How does a protein get a grip on a patch of helices where oily and charged side chains sit close together? The site here, on a sulfurtransferase from Gammaproteobacteria (possibly just one domain of it), mixes aromatic rings and small residues with a glutamate and two arginines. Covering the rings can pay, but pulling water away from a charge carries a cost.

The target sequence: MEEDWSREIAERRARHRGIELQDGHWEVIRFLRQYYSAYGPVTHARELTRALESRFADRGGSRYLYRLFPHGPVVEGCHIAGLAPPAGSRNSSFGSVM

The starting binder, a nanobody: QVQLQESGGGLVQAGGSLRLSCAASGNIDFLDEMGWYRQAPGKEREFVAGIRPGDITKYADSVKGRFTISRDNAKNTVYLQMNSLKPEDTAVYYCAVIKFLLGSGRRKEYYWGQGTQVTVSS

The predicted pose of the binder on its target:
Amino acid sequence: MEEDWSREIAERRARHRGIELQDGHWEVIRFLRQYYSAYGPVTHARELTRALESRFADRGGSRYLYRLFPHGPVVEGCHIAGLAPPAGSRNSSFGSVM
Amino acid sequence: QVQLQESGGGLVQAGGSLRLSCAASGNIDFLDEMGWYRQAPGKEREFVAGIRPGDITKYADSVKGRFTISRDNAKNTVYLQMNSLKPEDTAVYYCAVIKFLLGSGRRKEYYWGQGTQVTVSS
């Protein structure tokens, strides 16, 4: 986890992507941070995708998650949450605008 | 604050199968890992299988391909299907719930069942 992450930083990162963080977004962000804290850095995007879809199945699973994070709940959620995304999350598109 | 009840142990011939169950009650969280450990006489307790959020599983090398862990979230119950049993699988099998202590990063709190004996005869 990044040492200097905060709610204010998360909100700034989300706004840069056109996202206004609502309660649903914060639920996902909190889950991701707790998951990484419990299970360490995630190396495979499929692992995290399955955990997210299972956790939020009652809200609609993948469809709900993409409504919250249009460019991908894993890559976008991890970035906003201050977490290193898994290698299989297609990082090339994420970083192409340097 | 977590209570665990194992069942399904017993005596079985080598090559046979058993299915262990563990019903968990109390303060169970979606983030909690559940798993199975075992302890043979004169040995330390060792990891057998674990299942965490998203039904992500892991196994000790000695049981891969023979044992399958699964979870019923509606019942807070974890199962261990044990196939192709060998005499070296003889042990007391313990169900565990592993809670992650928030804020510490690596601190885990283990809750254990009473154990169920599995004896595999040749």

Nothing here is measured in a binding experiment: both the structures and the outcomes come from a prediction model. Residues are numbered sequentially along each chain, with no antibody scheme. Each design is built from, and compared with, the best one so far, called the reference.

## D32->S

The binder's D32, in CDR1, only grazes target Y39. What does D32->S do to predicted binding?

It improves it, and this design becomes the reference. Serine also just brushes Y39, while binder F30 loses its contact with target F31. The contacts don't explain the gain, though shedding an unpaired charge near the interface may help.

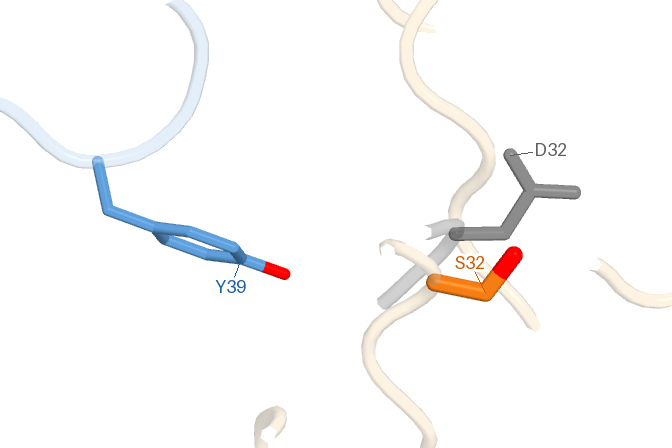
D32->S beside target Y39, with the old side chain gray, the new one orange and target residues blue. Throughout, dashed lines are the polar contacts of just the one model drawn; only those that persist from model to model count as bonds in the text.

## P53->R

In CDR2, P53 rests against target Y35 and Y39, and its backbone hydrogen bonds to Y35. True or false: P53->R is predicted to outperform the reference.

False: it falls far short, and the model finds no convincing way to dock it. A long, charged side chain is probably a poor substitute for a compact ring that stiffens the loop and fits against two tyrosines.

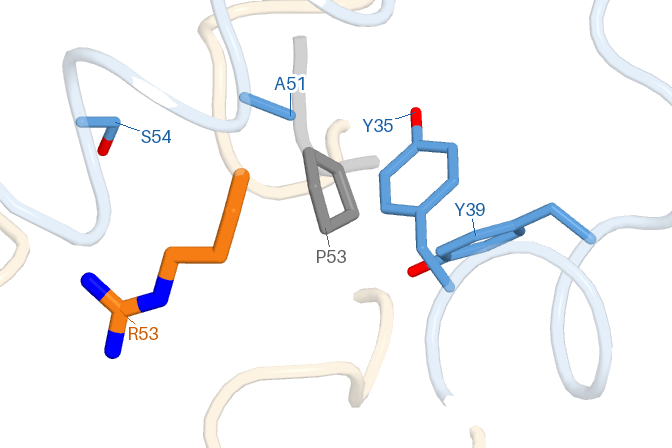
P53->R with target Y35, Y39, A51 and S54.

## F30->V/L31->Q/F100->R

Binder F30 lies against target S54 and R55. Binder L31 touches target F31, Q34 and Y35, with a backbone hydrogen bond to Y39, and F100 in CDR3 covers target A38 and Y39. With F30->V/L31->Q/F100->R, would the modelled hold be firmer?

No, far weaker, with no reliable pose. Three hydrophobic contacts shrink or turn polar at once, so the blame can't be assigned to any one.

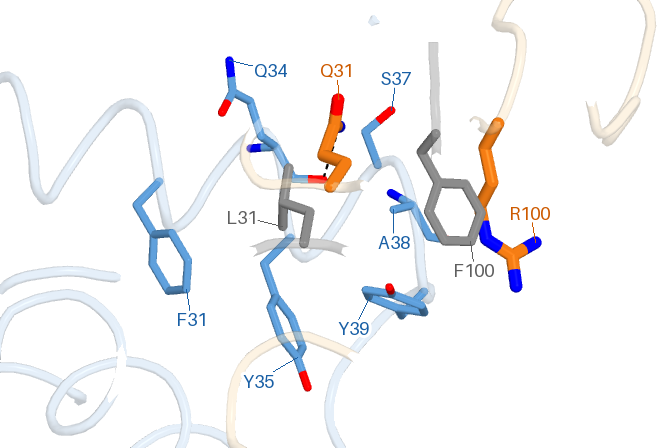
L31->Q and F100->R with target F31, Q34, Y35, S37, A38 and Y39.

## I56->V

The binder's I56, in CDR2, leans on target E47. Would I56->V be a step backward in the prediction?

No, a step forward, and it is kept. Valine still reaches E47, and neighboring binder D55 now settles against target R50. Trimming one carbon may let the loop sit closer.

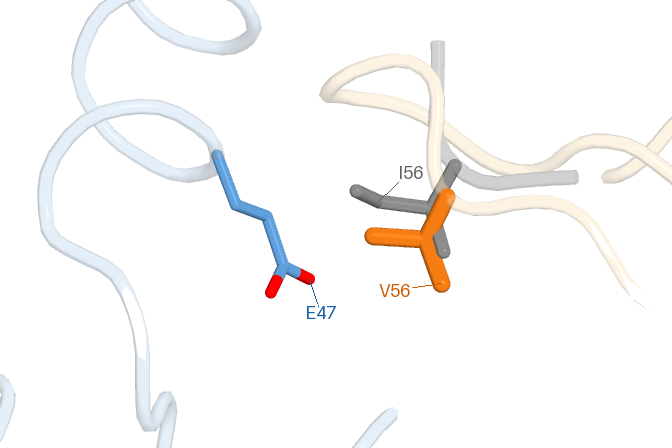
I56->V beside target E47.

## F30->W

The ring of binder F30 spans target S54 and R55. How does F30->W affect computed binding?

It impairs it. Tryptophan keeps R55 but lets go of S54, and two other contacts disappear: binder L31 with target F31, and binder D55 with target R50. The larger ring probably nudges both loops out of place.

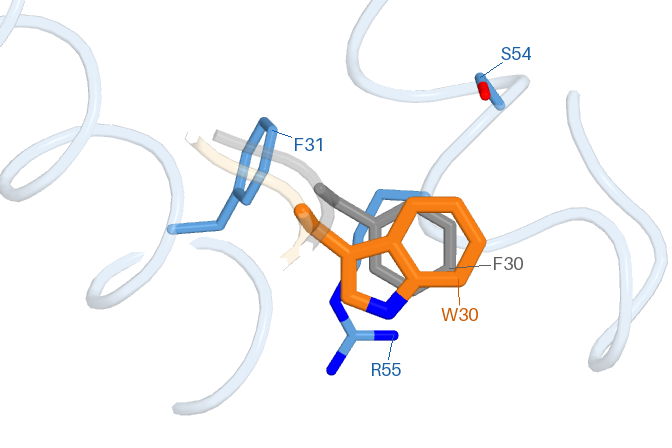
F30->W with target F31, S54 and R55.

## F100->Y

Binder F100 sits over target A38 and Y39. Is it true that F100->Y would beat the reference in the model?

No, the two roughly tie, so phenylalanine stays. Tyrosine covers the same two residues, suggesting that the ring does the work and the hydroxyl is merely tolerated.

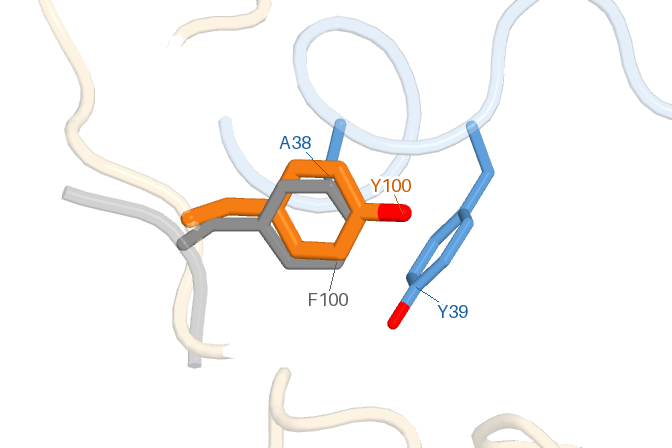
F100->Y with target A38 and Y39.

## F30->I/F100->H/S104->F

Binder F30 meets target S54 and R55, F100 meets target A38 and Y39, and S104 in CDR3 has no lasting contact. Would F30->I/F100->H/S104->F be expected to grip more firmly?

No, less firmly. Isoleucine trades target S54 for F31 while keeping R55. Histidine retains A38 and Y39, which leaves the contacts at position 100 unchanged, and binder L102 picks up target A38. The new F104 finds no steady partner. Losing the ring at 30 may matter, but this design doesn't isolate it.

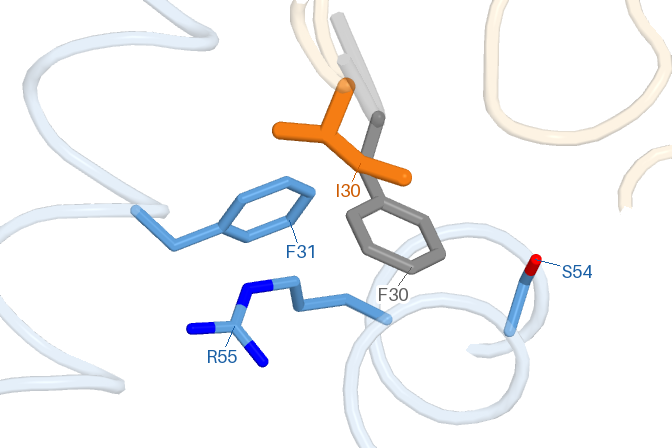
F30->I, one of the three edits, with target F31, S54 and R55.

## R52->V

In CDR2, R52 lies along target Y39 and forms a salt bridge with target E47. Is R52->V a predicted setback?

Yes, a large one, and the model can't place the binder with confidence. Valine has neither the reach nor the charge to pair with E47, which likely removes an anchor.

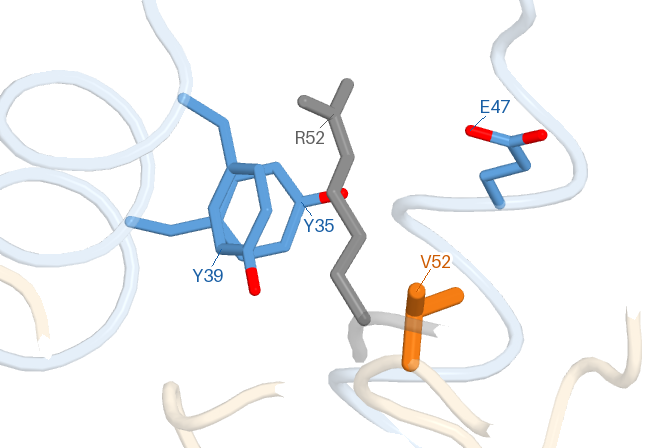
R52->V with target Y35, Y39 and E47.

## R52->K/D55->H/G105->T

Binder R52 pairs with target E47 and touches Y39, binder D55 rests on target R50, and G105 in CDR3 skims target S37. What does R52->K/D55->H/G105->T do to modelled binding?

It improves it, and all three edits enter the reference. Lysine preserves the salt bridge and the Y39 contact, histidine stays against R50, and threonine has no stable contact. Elsewhere, the backbone of binder E33 gains a hydrogen bond to target Y39, while binder L102 and R106 reach target S37 and A38, respectively. The loops may be better seated, but no single edit can take the credit.

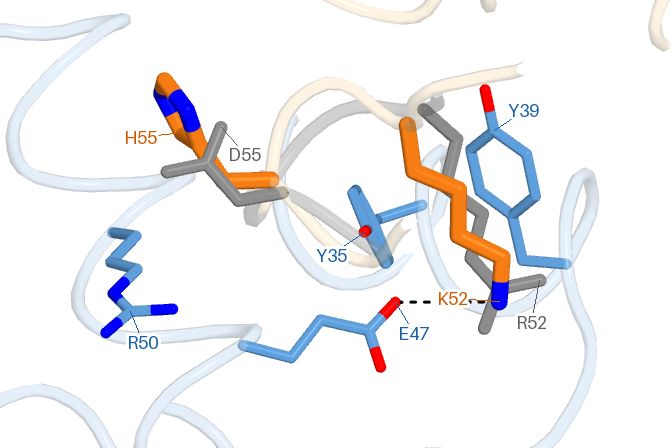
R52->K and D55->H with target Y35, Y39, E47 and R50.

## G54->I

Binder G54, in CDR2, lightly touches target Y35, E47, R50 and A51. True or false: G54->I comes out ahead in the prediction.

False: it lands far behind, without a trustworthy pose. A glycine with so many close neighbors probably has no room for a branched side chain, and the turn may also need its flexible backbone.

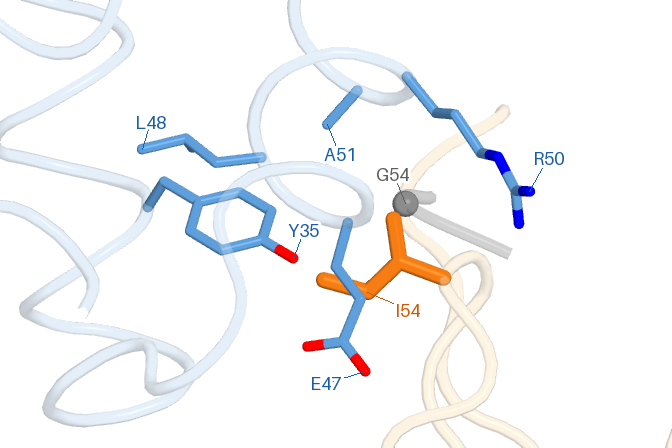
G54->I among target Y35, E47, L48, R50 and A51.

## K52->R

Binder K52 bridges to target E47 and lies against Y39. With K52->R, would the computed hold be tighter?

Yes, tighter, and arginine returns to the reference. The partners are unchanged, but its flat, charged tip may pair better with a carboxylate and lie better against a ring. This suggests that the preceding gain came from D55->H, G105->T or both, despite the lysine.

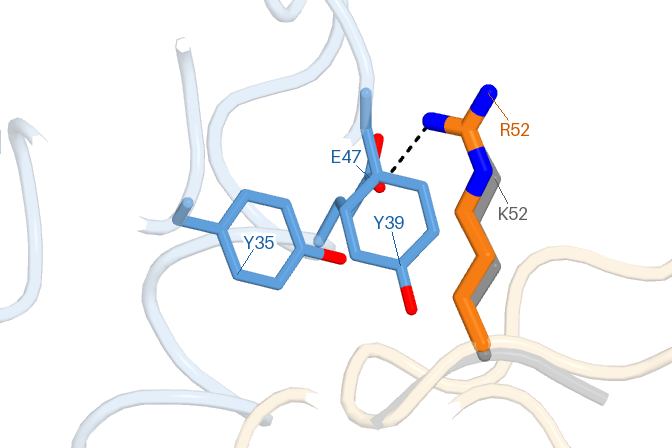
K52->R with target Y35, Y39 and E47.

## F30->I

Binder F30 still rests on target S54 and R55. Would F30->I, on its own, set predicted binding back?

Yes, by a long way. Isoleucine again touches target F31 and R55 and misses S54. Being hydrophobic seems insufficient here: a flat ring probably lies across this surface in a way that a branched chain can't.

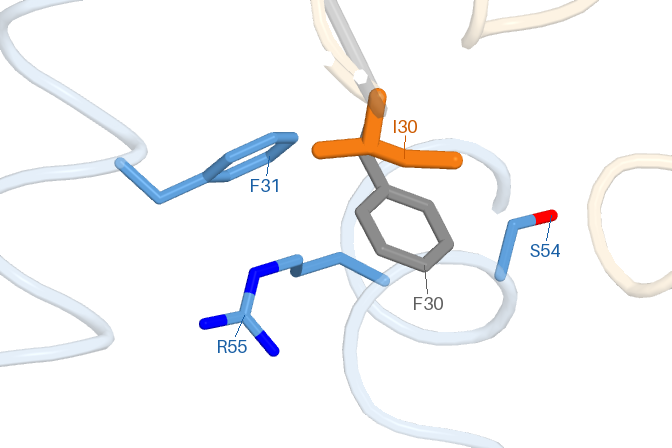
F30->I with target F31, S54 and R55.

## R106->G

In CDR3, R106 hydrogen bonds to the backbone of target S37. And the expected effect of R106->G on binding?

Essentially none, and the reference stands. Glycine makes no regular contact, so the lost bond seems to be worth little, perhaps because water can replace it.

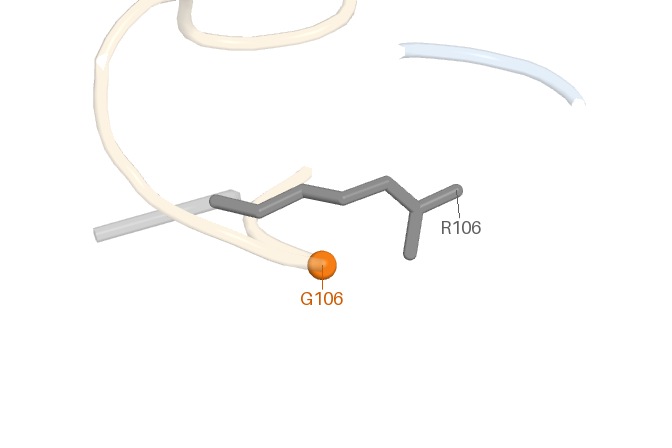
R106->G, with the old binder laid onto the new pose and no target residue near enough to draw.

## L31->V

Binder L31 nestles against target F31, Q34 and Y35, its backbone bonded to Y39. True or false: the model favors L31->V over the reference.

False, they are about level, and leucine stays. Valine loses Y35 but keeps the rest, and binder L102 leaves target Q34. In exchange, binder F30 reaches target F31, binder T105 reaches target A38, and the backbone of binder G103 bonds to target S37. These shifts may cancel out.

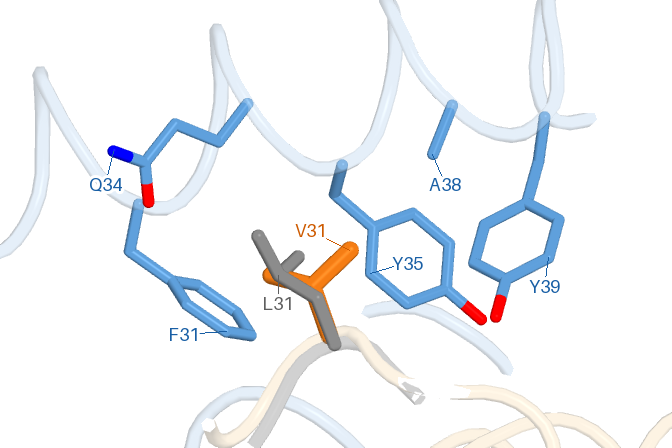
L31->V with target F31, Q34, Y35, A38 and Y39.

## L31->W

The same leucine sits among target F31, Q34 and Y35. Had it been changed by L31->W, would the predicted grip be stronger?

No, much weaker, and no dependable pose emerges. A space that accepts leucine or valine is probably too small for tryptophan, whose bulk could also disrupt the backbone bond to target Y39.

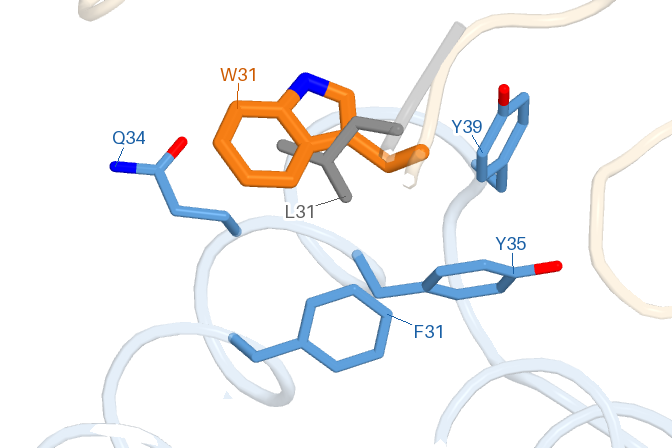
L31->W with target F31, Q34, Y35 and Y39.

## F30->Y

Binder F30 has target S54 and R55 as its partners. Is F30->Y a step backward in the model?

No, more like standing still, and phenylalanine remains. Tyrosine keeps both contacts, which neither tryptophan nor isoleucine manages. A single six-membered ring appears to be the shape that fits.

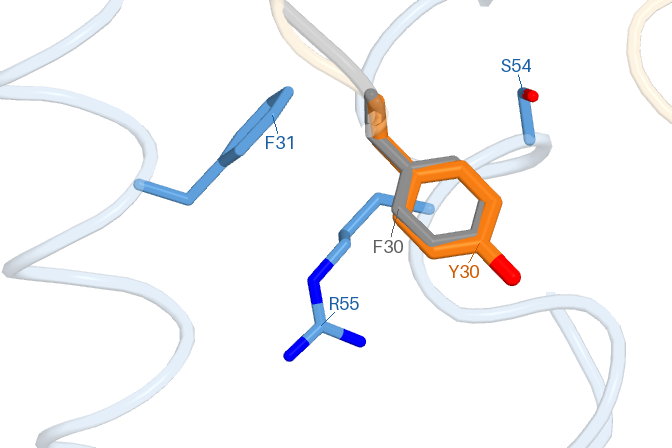
F30->Y with target F31, S54 and R55.

## L31->G/G54->S/F100->H

Binder L31 contacts target F31, Q34, Y35 and Y39, the backbone of binder G54 now hydrogen bonds to target Y35, and binder F100 covers target A38 and Y39. How does predicted binding respond to L31->G/G54->S/F100->H?

It drops sharply, leaving no credible pose. Glycine removes a packing side chain, serine adds one in a tight spot, and histidine makes a ring more polar. Any or all could be responsible.

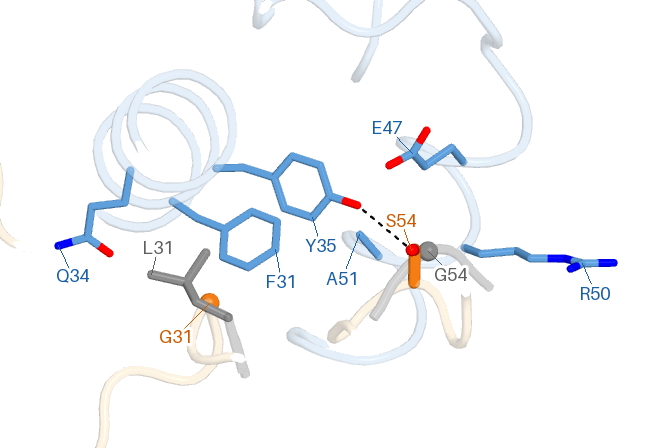
G54->S and L31->G with target F31, Q34, Y35, E47, R50 and A51.

## P53->V

Binder P53 is tucked against target Y35 and Y39. Is it true that P53->V would do better in the prediction?

No, it does far worse. Valine touches target A51 in place of the tyrosines. The backbone bonds from binder E33 to target Y39 and from binder G54 to target Y35 vanish, as does the contact of binder L102 with target Q34. Since a similarly sized hydrophobic residue fares badly, as arginine does, proline's ring and backbone constraint are probably what count.

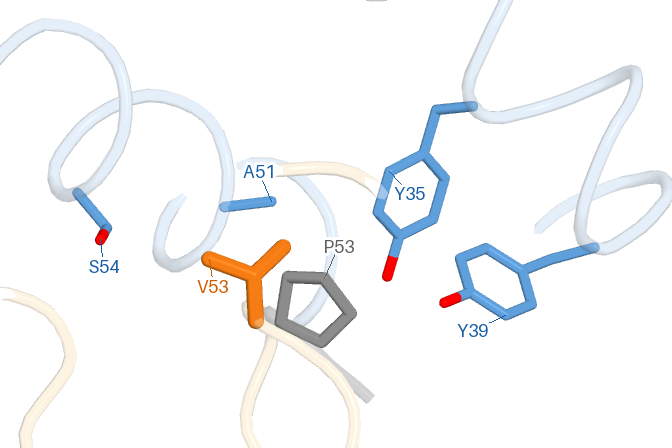
P53->V with target Y35, Y39, A51 and S54.

## R52->P

Binder R52 holds target E47 by a salt bridge and lies against Y39. Would R52->P be expected to hold the target more firmly?

No, far less firmly, and the model settles on no clear pose. Like valine, proline offers E47 no charge, and it may distort the loop as well.

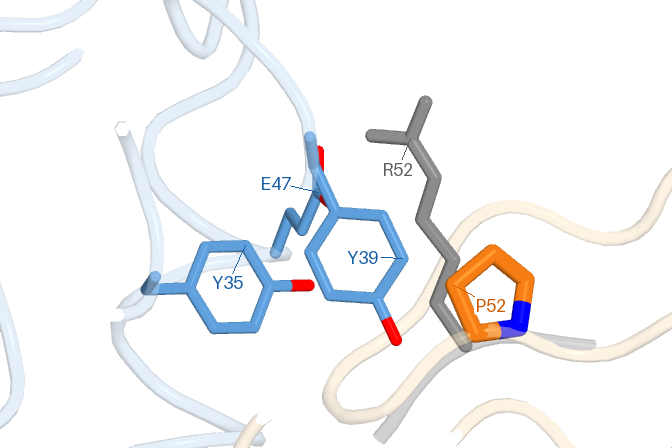
R52->P, laid onto the earlier design's pose, with target Y35, Y39 and E47.

## What this target wants

The best design overall is the one reached by K52->R: QVQLQESGGGLVQAGGSLRLSCAASGNIDFLSEMGWYRQAPGKEREFVAGIRPGHVTKYADSVKGRFTISRDNAKNTVYLQMNSLKPEDTAVYYCAVIKFLLGSTRRKEYYWGQGTQVTVSS

It differs from the start by D32->S/D55->H/I56->V/G105->T. It is predicted to bind far better, with a confidently modelled interface.

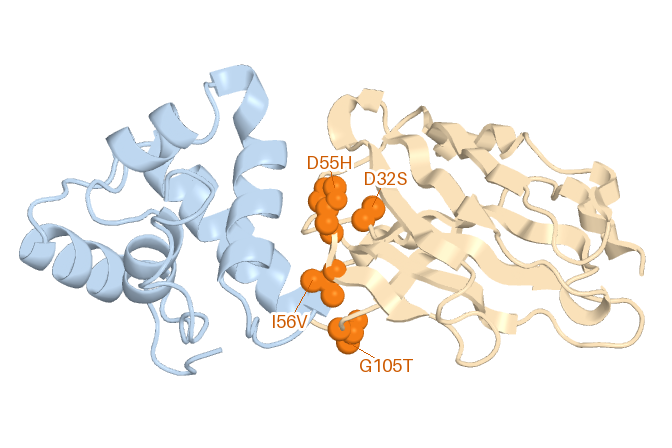
The final complex, with the target pale blue, the binder pale orange and the side chains that differ from the start as orange spheres.

The predictions favor a CDR2 fitted closely to target Y35, Y39 and E47. Binder position 52 needs a long, positive side chain for the salt bridge, with arginine ahead of lysine. Proline at 53 packs against the tyrosines, glycine at 54 appears to leave room for a close approach, and valine at 56 does better than isoleucine. H55, against target R50, and T105 are supported only as a pair.

In CDR1, the model prefers phenylalanine or tyrosine at 30, across target S54 and R55, leucine or valine at 31, and serine over aspartate at 32. In CDR3, either phenylalanine or tyrosine serves at 100, over target A38 and Y39, while the side chain at 106 seems dispensable. Binder L102 and framework N73 also touch the target, but neither is tested.

The predictions argue against removing the charge at binder position 52, replacing P53, adding bulk at 54, putting tryptophan at 30 or 31, or swapping the ring at 30 for a branched chain.